# Fitting a nanobody to chorismate mutase

A protein surface that mixes charged side chains, nonpolar groups and exposed backbone poses a chemical problem: a binder must displace water while compensating for the hydrogen bonds that water supplies. Here that surface belongs to Bacillus subtilis chorismate mutase AroH, and the binder is a nanobody. All structures and binding effects described here are predicted by computation, not measured.

Target sequence: MMIRGIRGATTVERDTEEEILQKTKQLLEKIIEENHTKPEDVVQMLLSATPDLHAVFPAKAVRELSGWQYVPVTCMQEMDVTGGLKKCIRVMMTVQTDVPQDQIRHVYLEKVVVLRPDLSLTKNTEL

Starting nanobody: AVQLQASGGGFVQPGGSLRLSCAASGFTSRRFLMGWFRQAPGKEREFVSAILWSGGSTYYADSVKGRFTISRDNSKNTVYLQMNSLRAEDTATYYCAAIDEDDLLYSGLGGFYYWGQGTQVTVSS

Numbering runs sequentially along each chain and follows no antibody scheme. Each design is made from, and compared with, the best so far, called the reference. All mutations are in the binder.

## The binding loops

What happens when Y59I in CDR2 is paired with D102Y in CDR3?

The design is expected to be a weaker binder. It trades an aromatic ring for a branched side chain and an acid for a ring. Neither it nor the starting nanobody can be placed reliably on the target, so contacts cannot explain the loss. Both mutations are dropped.

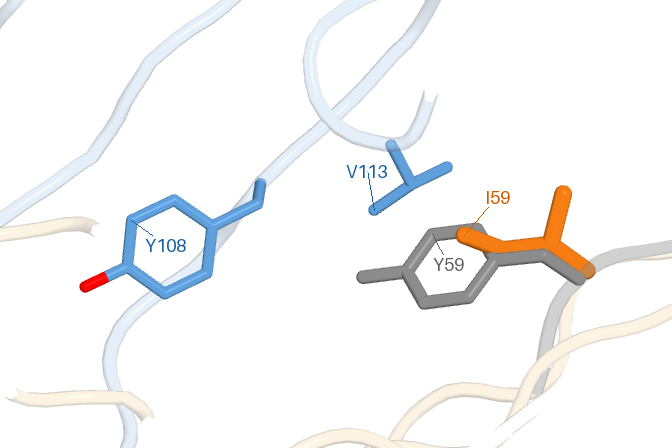
Y59I near target Tyr108 and Val113, with the old binder overlaid on the new pose, the old side chain gray, the new one orange and target residues blue. In every panel, a dashed line is a polar contact in that particular model; the text follows the consensus of the predictions, so the two can differ.

What comes of adding opposite charges to CDR3 with S107R and Y113D?

Predicted binding is about the same, and the reference stays. Two hydroxyl-bearing residues become charged, but the binder's placement remains too uncertain to assign them partners.

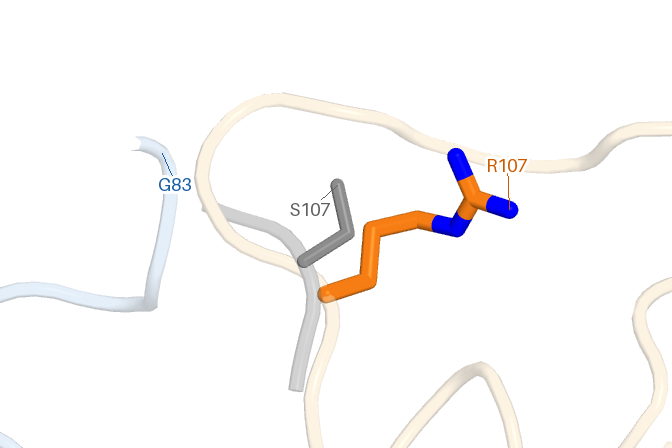
S107R beside target Gly83.

How does Y113D fare alongside S107G and the CDR1 mutation L33I?

A weaker binder is the probable result in this prediction, and the design is set aside. Glycine generally loosens a loop and isoleucine branches closer to the backbone, but no dependable structure ties either to the outcome.

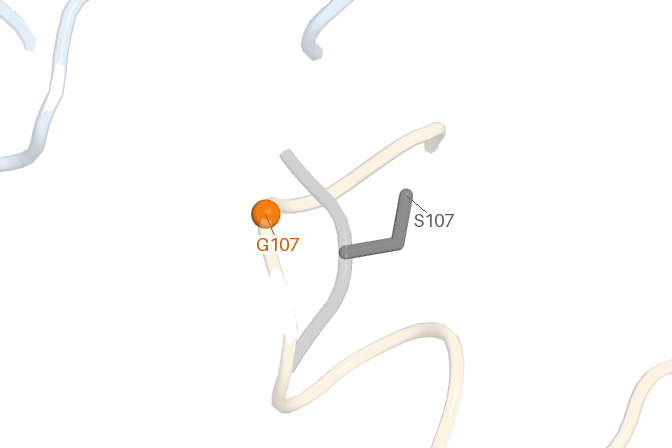
S107G with the old binder overlaid on the new pose and no target residue close enough to draw.

What if CDR3 takes on more aromatic surface through E101F and Y106W?

Binding is expected to weaken, so neither is kept. The loop loses an acid and gains bulk, though the uncertain pose leaves the cause open.

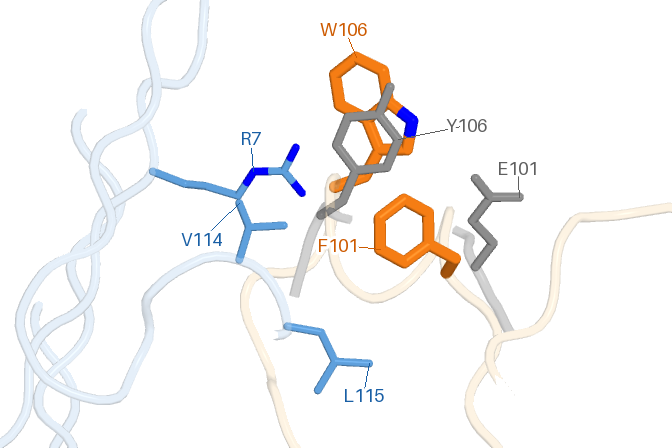
E101F and Y106W near target Arg7, Val114 and Leu115, with the old binder superposed on the new pose.

How do S54T, Y106D and Y113V act together?

This design is expected to bind about as well as the reference, which stands. CDR2 gains a methyl group and CDR3 loses two rings. With no trustworthy pose, that says little about what these positions need.

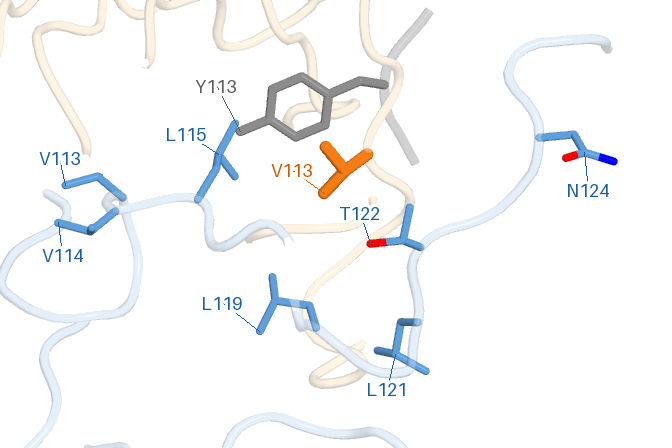
Y113V among target residues including Val113, Val114, Leu115 and Leu119.

What is the effect of S57W, G108Y and Y114M?

Expected binding strength is essentially unchanged, and none is retained. Large rings replace small residues in CDR2 and CDR3, and a tyrosine gives way to flexible methionine, yet the binding geometry stays unresolved.

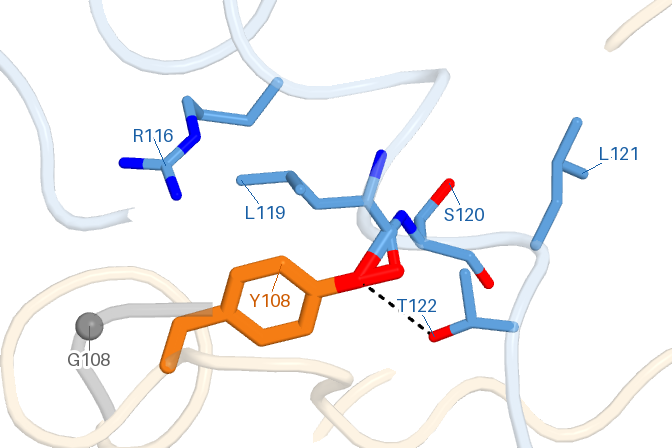
G108Y near target Arg116, Leu119 and Leu121, with the old binder overlaid on the new pose.

Where does S57V with L104E lead?

The design is expected to be a weaker binder, with some doubt, and the starting nanobody remains the reference. Glutamate is costlier to bury than leucine, but neither pose is reliable enough to support that explanation.

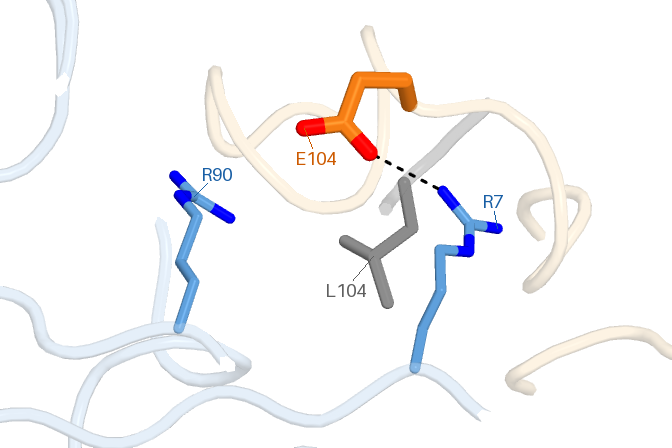
L104E near target Arg7 and Arg90, with the old binder superposed on the new pose.

## CDR3 and the surface around target Arg7 and Arg90

What happens when L105F accompanies S107R and Y113D?

The result is expected to be a far stronger binder, and all three mutations enter the reference. A credible pose now emerges. Binder Phe105 rests against target Arg7, Ala9, Arg90 and Tyr108, and its backbone hydrogen-bonds to Arg90. Binder Asp113 forms a salt bridge with target Lys123, while binder Arg107 only grazes target Gly83, Gly84 and Leu85.

Because S107R and Y113D together change little, L105F makes the difference in this background, although it may need their help. A flat ring plausibly fits against the target's arginines and tyrosine better than leucine does.

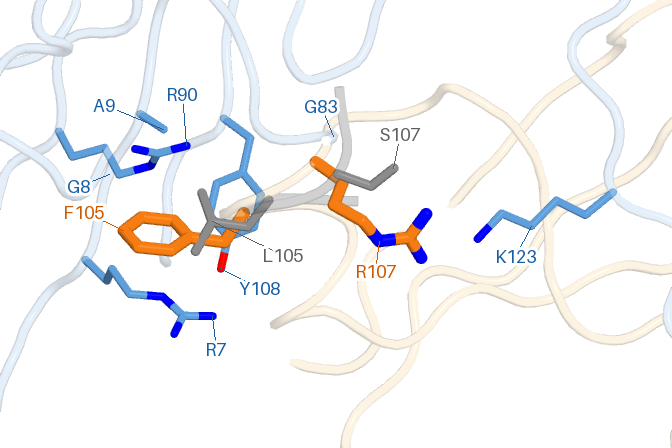
L105F and S107R with target residues including Arg7, Gly83, Arg90 and Tyr108.

## The target's C-terminal stretch

How does the binder respond to S29F and F112L?

No real change in binding is expected, and neither is adopted. Binder position 29 has no lasting target contact as either serine or phenylalanine. Binder Phe112 brushes target Leu121, Thr122 and Lys123, whereas leucine brushes only Thr122. Binder Ala1 and Gln3 pick up contacts at the target's very end, without evident net benefit.

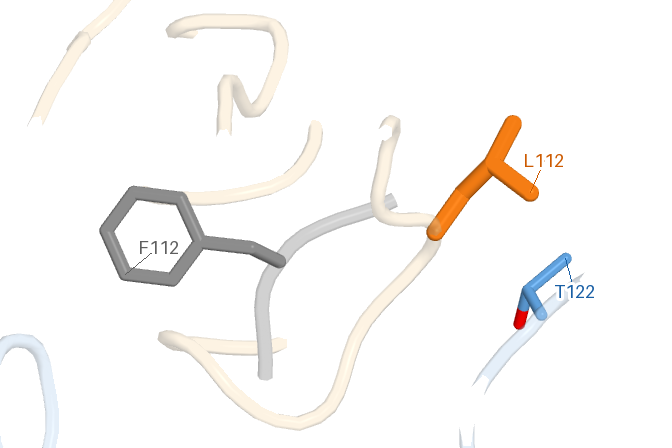
F112L beside target Thr122, with the old binder overlaid on the new pose.

What if F112L comes with R31N and W53S instead?

This combination is expected to be a stronger binder and becomes the reference. Binder Asn31 lacks the hydrogen bond that arginine makes to the backbone of target Gln101, and position 53 has no persistent contact before or after. Binder Leu112 lightly meets target Leu115.

The gains appear elsewhere: binder Ser54 hydrogen-bonds to the backbone of target Asp102 and Ile104, and binder Tyr106 leans on target Arg90. Removing the bulky tryptophan may let CDR2 settle closer, but no single mutation can be credited.

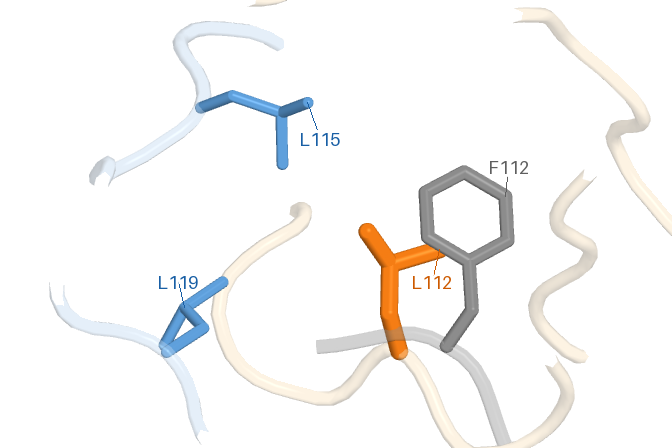
F112L near target Leu115 and Leu119.

## The pocket beside target Arg90 and its flanking loops

What follows from F105W together with R107Y?

A slightly stronger binder is expected, and both are carried forward. Binder Trp105 keeps phenylalanine's contacts with target Arg7, Gly8, Ala9, Arg90 and Tyr108, along with the backbone hydrogen bond. Binder Tyr107 covers target Gly83 and Gly84, where arginine covers only Gly83, while binder Tyr106 loses its packing against target Arg90.

The larger ring may fill the pocket more fully, and glycines leave backbone exposed for tyrosine to lie on. Either could supply the small gain.

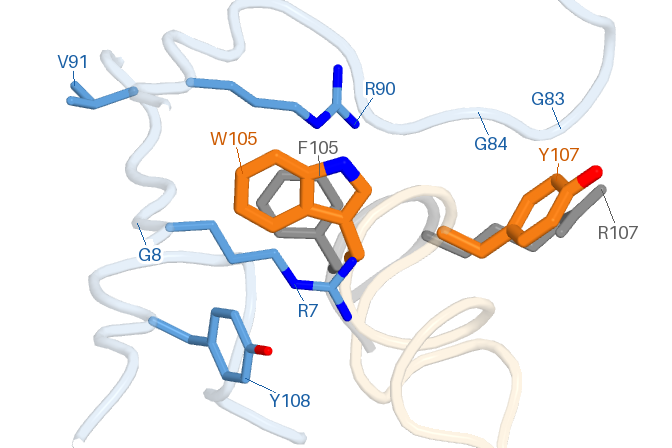
F105W and R107Y with target residues including Arg7, Gly83, Gly84, Arg90 and Tyr108.

How does a design carrying W105M and G110Q compare?

It is expected to be a slightly weaker binder, so the reference holds. Binder Met105 retains target Arg7, Arg90 and Tyr108 but no longer reaches Gly8 or Ala9. Binder Gln110 adds only glancing contacts. The pose shifts, and binder Ser54 loses its hydrogen bonds while binder Arg45, Ser57 and Tyr106 gain contacts. Methionine may fill the pocket less well than a ring, though its effect cannot be separated from that of G110Q.

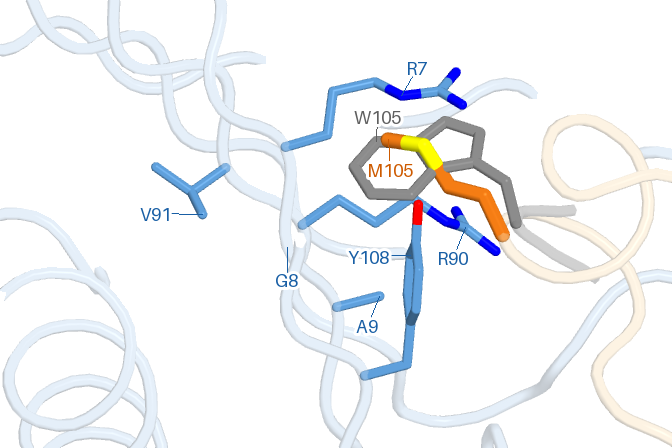
W105M among target Arg7, Gly8, Ala9, Arg90, Val91 and Tyr108.

What do Y106Q and L109F do?

The pair is expected to weaken binding and is discarded. The backbone hydrogen bonds survive, from binder position 106 to target Leu85 and Arg90 and from position 109 to target Val112. However, binder Phe109 lies against target Val113 and Leu115, where leucine meets Val113 and Val114.

Elsewhere, binder Glu44 approaches the like-charged target Asp118, and binder Ser54 loses its bond to target Asp102. These changes may outweigh new packing by binder Arg45 and Leu112, and either mutation could be responsible.

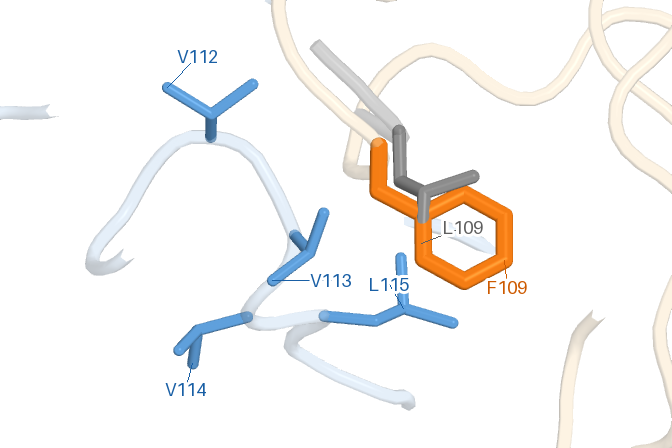
L109F beside target Val112, Val113, Val114 and Leu115.

## CDR2 and the pocket together

What results from G56W with D102E?

The design is expected to be a comparable binder, leaving the reference in place. Binder Glu102 preserves aspartate's salt bridge to target Arg7. Binder Trp56 presses against target Arg105, which glycine hardly reaches, and binder Arg45 gains packing on target Ser120 and Leu121. Meanwhile binder Ser54 loses its hydrogen bonds, so gains and losses may cancel.

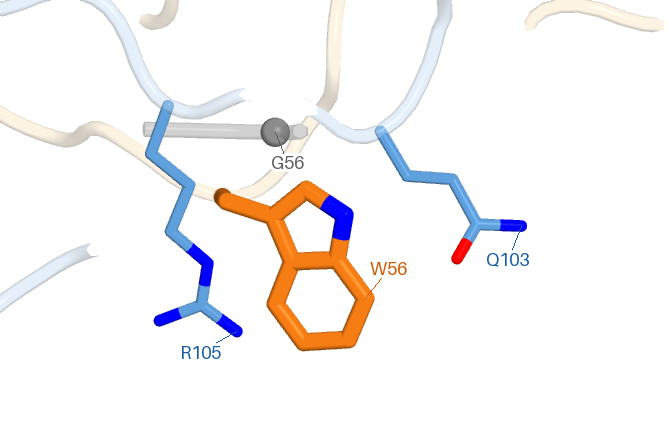
G56W near target Gln103 and Arg105.

How do S54N, S57N and W105A affect binding?

A weaker binder is expected, and none is kept. Binder Ala105 retains the backbone hydrogen bond to target Arg90, but its packing shrinks to Arg7 alone. Binder Asn54 bonds only to the backbone of target Ile104, where serine also reaches Gln101 and Asp102. Binder Asn57 turns a light touch into a hydrogen bond with the backbone of target His106.

The pose moves, costing binder Gly55 and Tyr59 their hydrogen bonds despite some new contacts elsewhere. An underfilled pocket is a reasonable explanation, but the disturbed CDR2 may contribute too.

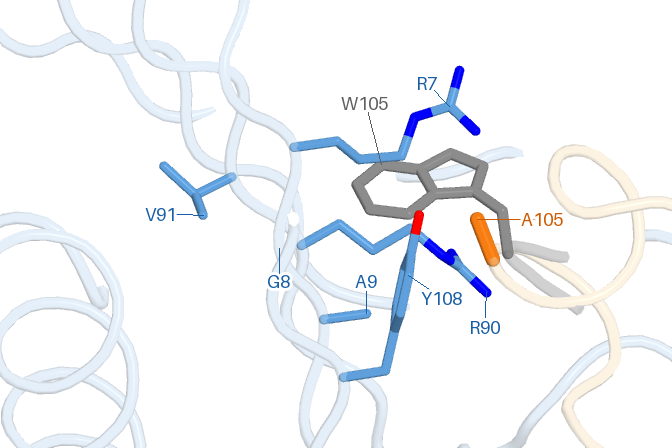
W105A among target Arg7, Gly8, Ala9, Arg90, Val91 and Tyr108.

## The whole interface

The best design carries R31N, W53S, L105W, S107Y, F112L and Y113D. It is expected to be a far stronger binder than the starting nanobody, and its interface is predicted with moderate confidence.

Final sequence: AVQLQASGGGFVQPGGSLRLSCAASGFTSRNFLMGWFRQAPGKEREFVSAILSSGGSTYYADSVKGRFTISRDNSKNTVYLQMNSLRAEDTATYYCAAIDEDDLWYYGLGGLDYWGQGTQVTVSS

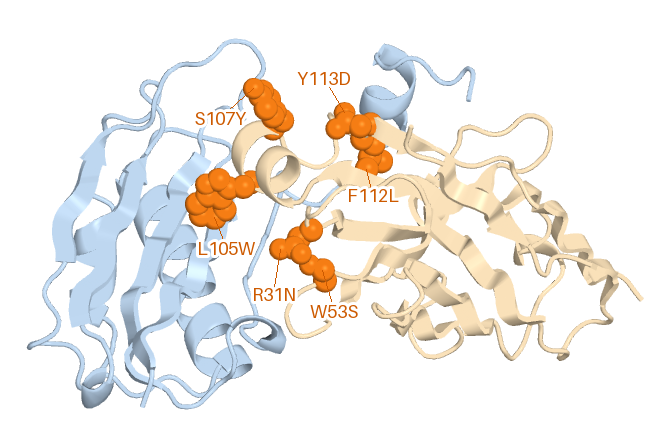
The final complex, with the target pale blue, the binder pale orange and side chains that differ from the start as orange spheres.

The predictions most clearly favor a large aromatic side chain at binder position 105, lying against target Arg7, Gly8, Ala9, Arg90 and Tyr108. Around it, the favored design has an acid at 102 facing target Arg7, Tyr107 over the target's glycines, and Leu104 and Leu109 against target Tyr108 and the nearby valines. Binder Tyr106 and Leu109 anchor CDR3 through backbone hydrogen bonds. In CDR2, small Ser54 and Gly55 join Tyr59 in bonding to the target's backbone, while framework Phe37 covers target Leu115. These supporting roles rest on modelled contacts and combined mutations, so they are less certain.

The predictions disfavor the combinations that remove the ring at 105, replace the acid at 102 with tyrosine, or put glutamine at 106 with phenylalanine at 109, and probably the one that charges position 104. Designs with added aromatic bulk at binder positions 29, 56 or 57 show no expected gain.